# Reading a minibinder interface through its substitutions

The target is an HTH marR-type domain-containing protein from the Terrabacteria group.

Target sequence: MPLTVVRREHAHLYARQPRSAAAKTAVDALLRLQHAEEQQIEAARVETGLTKNESLALRYLLQAHRDQRPMGPKDLAVMLSVSNASVTKLVDGLVASGDLVRAAHPTDRRQQVLEPTDQAAAKIGASYASFHEAVVRVLDGLSDDENEVLTTTLSAIVDALANGSPAPVDEYTVPADAD

Starting binder sequence: MTILNKFYDLFYGARLAARDGLKKAKTDEQKARIKHVESFVVGQYQNFRYLYWFYGPNAGEPDIKAFFERQFRDFKRLVKRLDDVIAEVAEENN

Modelled complex:
Amino acid sequence: MPLTVVRREHAHLYARQPRSAAAKTAVDALLRLQHAEEQQIEAARVETGLTKNESLALRYLLQAHRDQRPMGPKDLAVMLSVSNASVTKLVDGLVASGDLVRAAHPTDRRQQVLEPTDQAAAKIGASYASFHEAVVRVLDGLSDDENEVLTTTLSAIVDALANGSPAPVDEYTVPADAD
Amino acid sequence: MTILNKFYDLFYGARLAARDGLKKAKTDEQKARIKHVESFVVGQYQNFRYLYWFYGPNAGEPDIKAFFERQFRDFKRLVKRLDDVIAEVAEENN
């Protein structure tokens, strides 16, 4: 009997259900984790006043600063995949807010580097600390075998999403495509 | 020269390759395929930076070193997947 994949247009009517109550509960847990992460991201945005791109820019710049790797506006445009004009606007806003300073490149004064301030470091650091501590506390309570199963399972899900070719756990059928 | 530099250089190159691939893509479907895989490349680099923020000071310790080397092997495979999709799109346009 051929296996078929439910088409996206009809997924809400014919979606494959997990085989067991435990699998259904695991799906619910994954969705609740996703929601909790979304809530944490939004709370950080409200508290810091930073947009998504501003936060990402500061994360890249803080790490470049710690790595002693100068980063200029052109590098930031590549890393964010945005236009140079968009970077100029974003940098101007971060300079105005006190999160960023423009400086001369240490070995080529014709080049500009972007230096994050202590204020920016505090904003970004605060947004990660409670999430990291919560995750580590829970995972440290698991056995090595439990953490290995978790890693394998989550990695398999991520790989299936990235590649667009799910790797089924067992041989089982899905409803025929209603195209 | 370090694991940090290896990740950075590979990621930077992947961003440039994706931008070039997106400029050459002819249909919205082709662009969506590149953007889809690129989003996972971006996510994996951000995950690396998050973990490096916390574990990086101990990167010389054998388990931490091995952990980041495994992360880099996985990242290389993901970037190769992106390069493959870009190449597939380019071949479709010939």

Every structure here, and every verdict on binding, is computed rather than measured.

## 1. Y12N

Q: Suppose we introduce Y12N in the binder's first helix. What happens to binding?

A: Predicted binding falls sharply. Tyr12 hydrogen-bonds to target Asp75 and rests against Asp75 and Val78. With asparagine, the binder cannot be placed reliably, perhaps because the short amide lacks the ring's reach and surface.

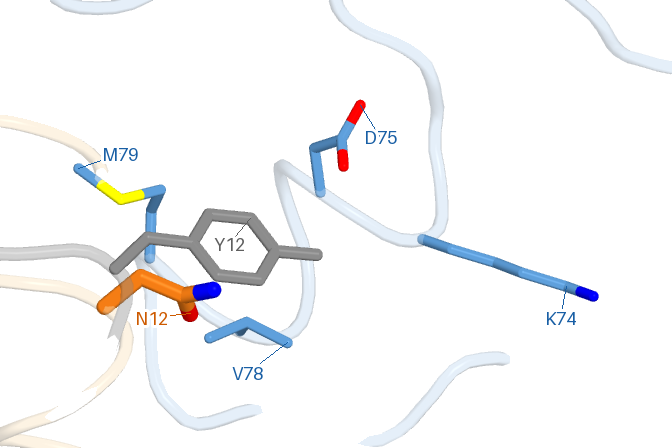
Y12N, with the old side chain gray, the new one orange, and target Lys74, Asp75, Val78 and Met79 blue. These views use one predicted model apiece and draw its polar contacts as dashes; only those that persist from model to model count as bonds in the text.

## 2. Y8E

Q: Rate Y8E: helps, hurts, or neutral?

A: It hurts predicted binding. Tyr8 lies against target Arg69, Met71 and Met79. Glutamate trades that packing for a salt bridge to Arg69, apparently poor compensation for leaving the methionines.

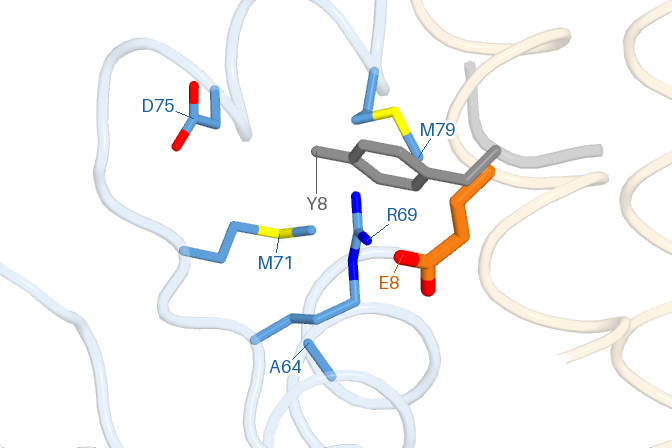
Y8E beside target Arg69, Met71 and Met79.

## 3. Y8F+R19Q

Q: Is Y8F+R19Q bad news for binding?

A: No, the prediction is neutral. Phe8 keeps the tyrosine's packing partners, suggesting the hydroxyl is dispensable. Gln19 hydrogen-bonds to the backbone of target Val78, a residue Arg19 only grazes. Neither substitution is kept.

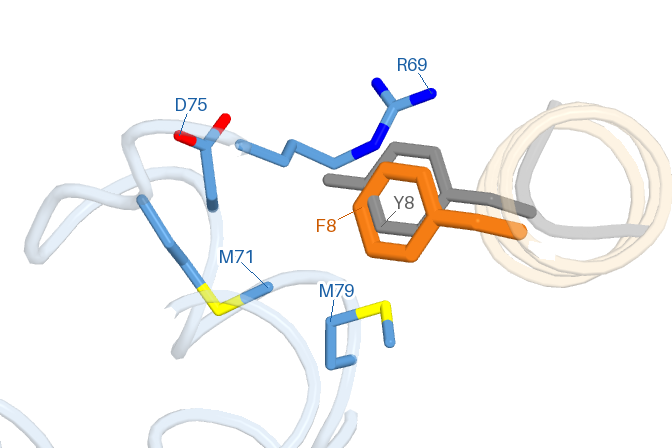
Y8F beside target Arg69, Met71 and Met79.

## 4. Q46V

Q: Does Q46V, in the second helix, make the binder less effective?

A: Yes, it is predicted to be far less effective. Gln46 sits against target Leu56, while the valine variant yields no trustworthy complex. A short, branched side chain may fit poorly in this helix, but the contacts do not explain so large a drop.

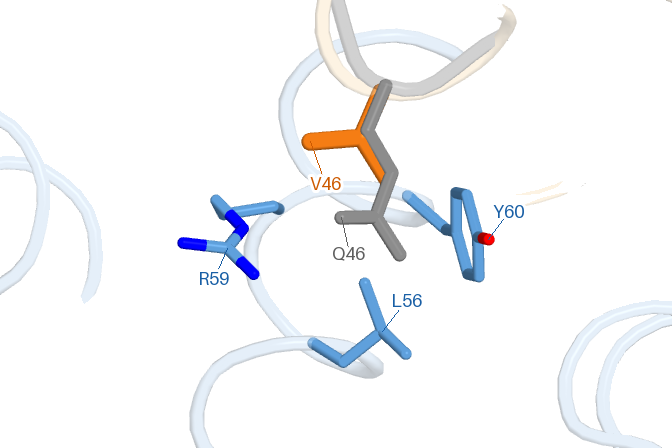
Q46V overlaid on the earlier design's pose, near target Leu56, Arg59 and Tyr60.

## 5. F40L

Q: If we introduce F40L, what happens to binding?

A: Predicted binding stays put. Phe40, in the second helix, touches target Val158, Leu161 and Ala162, whereas leucine reaches only Ala162. The wider contact seems to add little. The starting sequence remains the best design so far.

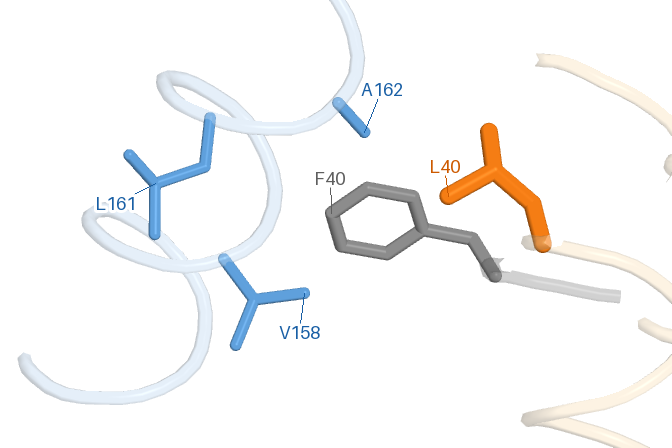
F40L beside target Val158, Leu161 and Ala162.

## 6. L4N

Q: How would you rate L4N: helpful, harmful, or neutral?

A: Helpful, by prediction. Leu4, early in the first helix, leans on the target's charged Asp67. Asparagine contacts and hydrogen-bonds to both Gln63 and Asp67, which probably suits this polar patch better. L4N is carried forward.

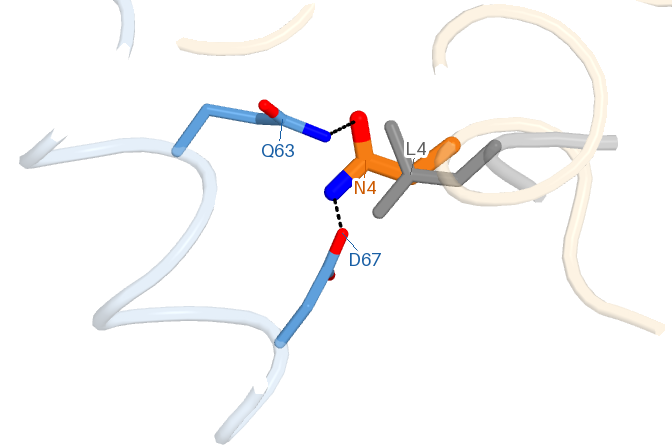
L4N beside target Gln63 and Asp67.

## 7. F11E

Q: Frankly, is F11E bad news?

A: Yes, modelled binding suffers. Phe11 covers target Tyr60 and Met79, and glutamate retains only Met79. The binder's Tyr8 and Tyr45 also lose contact with target Met71 and Met79, respectively. A charge seems unwelcome on this largely nonpolar surface, so Phe11 stays.

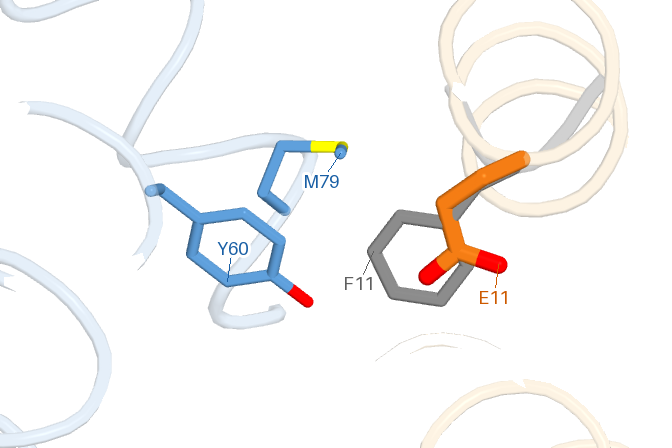
F11E beside target Tyr60 and Met79.

## 8. R81I

Q: Does R81I, in the third helix, render the binder less effective?

A: No, it is expected to be about equally effective. Arginine and isoleucine each merely brush target Asn163, so little seems to be at stake. The candidate is set aside.

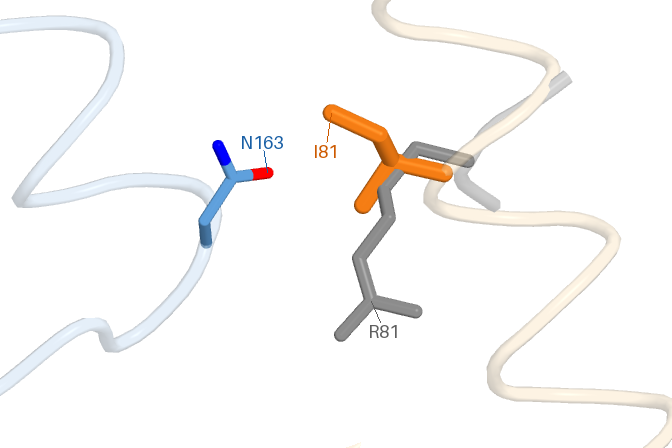
R81I beside target Asn163.

## 9. H36R

Q: We introduce H36R in the second helix. What happens?

A: Computed binding holds steady. His36 hydrogen-bonds to the target backbone at Leu161 and Gly164 and touches Pro166. Arginine bonds to the backbone at Leu161 and Ala162, apparently an even exchange. His36 stays.

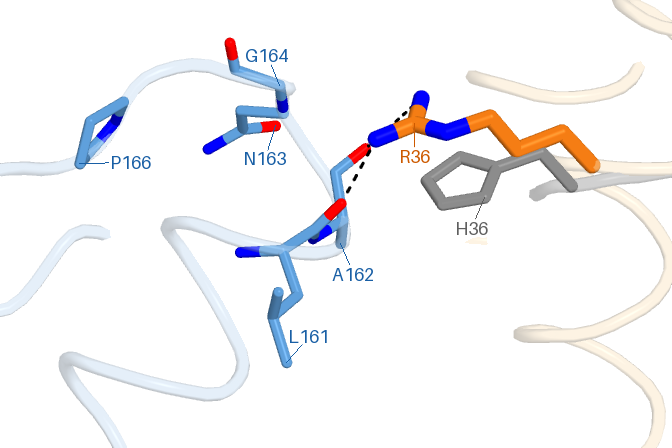
H36R beside target Leu161, Ala162, Gly164 and Pro166.

## 10. N5S+F54Y

Q: Rate N5S+F54Y: helps, hurts, or neutral?

A: It helps predicted binding. Asn5 hardly reaches the target, whereas Ser5 hydrogen-bonds to its Asp67. In the second helix, Tyr54 preserves the ring's packing against target Tyr128 and His132 and adds a hydrogen bond to the backbone of Ala129. Either substitution, or both, could be responsible, and both join the best design so far.

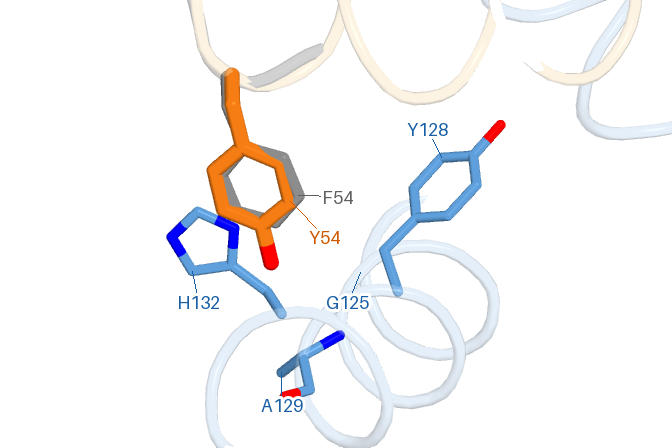
F54Y beside target Tyr128, Ala129 and His132.

## 11. R49L

Q: Is R49L bad news for binding?

A: No, good news: predicted binding rises. Arg49, in the second helix, rests only on target Gln63, while leucine fits against Arg59, Tyr60 and Gln63. The binder's Gln46 and Tyr52 also gain backbone hydrogen bonds to target Arg59 and Arg66, respectively. Removing a positive charge near those arginines may let the helix settle in. R49L is kept.

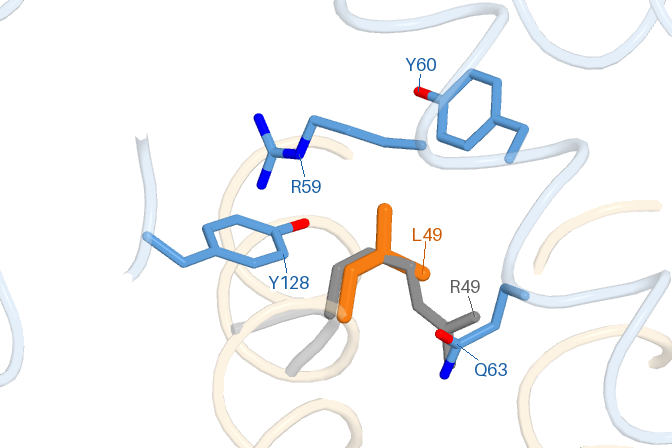
R49L beside target Arg59, Tyr60 and Gln63.

## 12. Y8D+R81Y

Q: Does Y8D+R81Y leave the binder less effective?

A: Yes, less effective in the prediction. Asp8 gives up the ring's contacts with target Arg69 and Met79. It bonds to target Gln63 but sits near the like-charged Asp67, and the binder's Asn4 loses its hydrogen bonds to both. Tyr81 bonds to target Asn163, as Arg81 now does, though through that residue's backbone. Given Y8E, aspartate is the likelier cause, but the pair does not isolate it. Neither is kept.

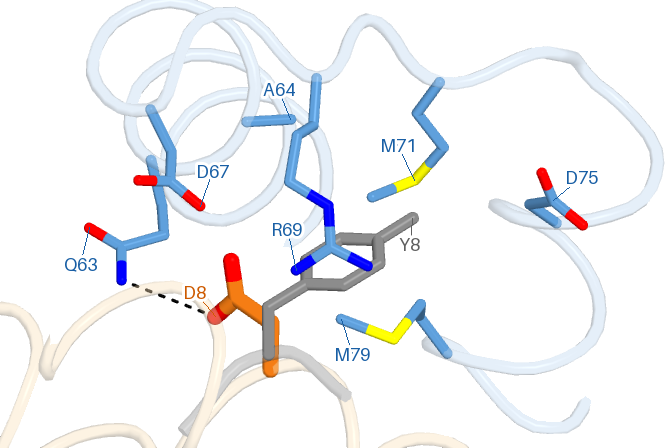
Y8D beside target Gln63, Asp67, Arg69 and Met79.

## 13. Y50F

Q: What happens to binding if we introduce Y50F?

A: It is predicted to stay put. Phenylalanine loses the hydrogen bond to target His132 but still nestles against Tyr128, Phe131 and His132. The hydroxyl appears optional, although Tyr50 is retained.

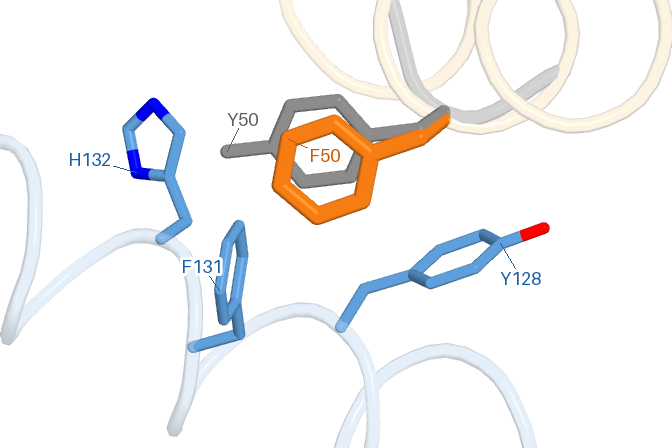
Y50F beside target Tyr128, Phe131 and His132.

## 14. R19M

Q: Does R19M help, hurt, or do neither?

A: Neither, as computed. Arg19 skims target Val78, and methionine only skims Val78 and Ser81, as expected of a position at the rim. Arg19 stays.

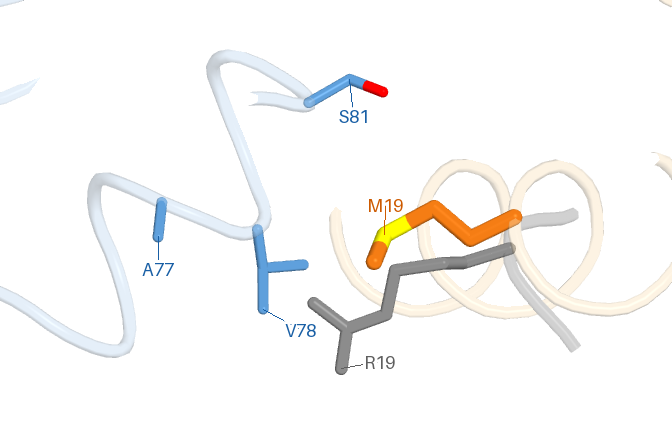
R19M beside target Ala77, Val78 and Ser81.

## 15. Y8W+F11V

Q: Honestly, is Y8W+F11V bad news?

A: No, predicted binding is about the same. Trp8 keeps target Arg69 and Met79 and adds Met71 and Asp75. Val11 holds target Met79 but loses Tyr60, and the binder's Asp9 loses its salt bridge to target Arg69. Gains and losses may cancel, and the pair is not adopted.

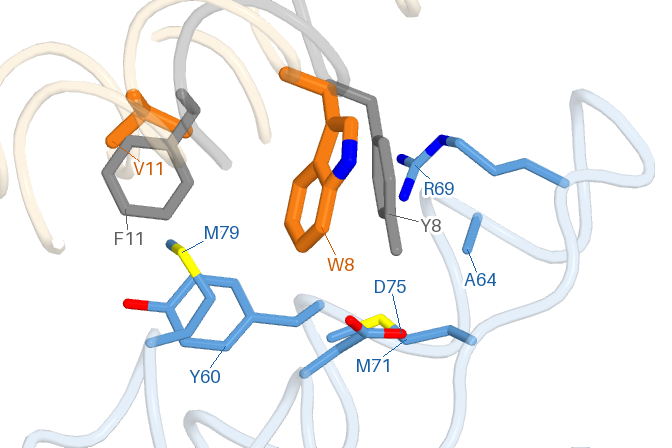
Y8W+F11V beside target Tyr60, Arg69, Met71, Asp75 and Met79.

## 16. L16M

Q: Does L16M make the binder less effective?

A: No, it is modelled as equally effective. Both side chains lie against target Val78, so either nonpolar residue seems to serve. Leu16 stays.

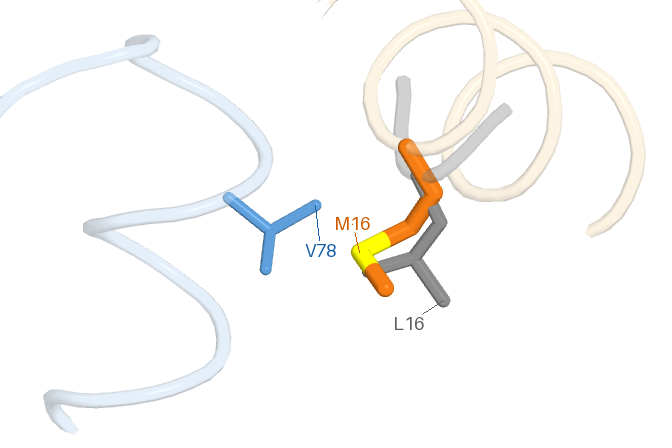
L16M beside target Val78.

## 17. L49V

Q: Suppose we introduce L49V. What happens to binding?

A: Predicted binding hardly moves. Valine keeps target Arg59 and Gln63 but loses Tyr60, and the backbone bond from the binder's Gln46 to target Arg59 disappears. This suggests that R49L owes more to replacing arginine than to those particular contacts. Leu49 stays.

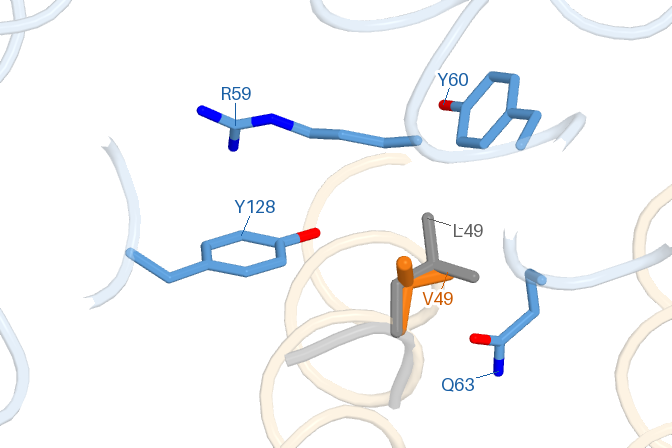
L49V beside target Arg59, Tyr60 and Gln63.

## What this target wants from a binder

The best design overall carries L4N+N5S+R49L+F54Y. It is predicted to bind far better than the start, with a confidently modelled interface.

Final binder sequence: MTINSKFYDLFYGARLAARDGLKKAKTDEQKARIKHVESFVVGQYQNFLYLYWYYGPNAGEPDIKAFFERQFRDFKRLVKRLDDVIAEVAEENN

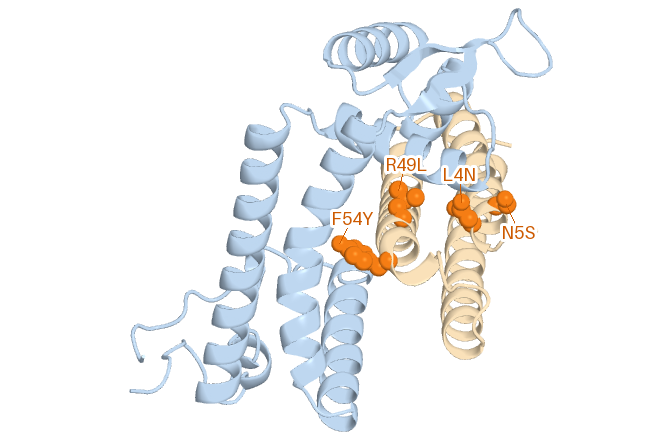
The final complex, with the target pale blue, the binder pale orange, and side chains that differ from the start as orange spheres.

On the binder's first helix, the predictions favor an aromatic ring at position 8, a nonpolar side chain at 11 and tyrosine at 12. Together these cover the surface around target Met79, with Tyr12 bonding to target Asp75. Small polar residues at 4 and 5 suit the patch formed by target Gln63 and Asp67.

On the second helix, they favor glutamine over valine at 46, and a compact nonpolar residue at 49, beside target Arg59. Rings at 50 and 54 meet target Tyr128 and His132, though the evidence for tyrosine at 54 is shared with serine at 5. Binder positions 16, 19, 36, 40 and 81 tolerate the single substitutions tried.

The predictions argue against acidic residues at 8 or 11, arginine at 49, and shortening Tyr12 to asparagine or Gln46 to valine.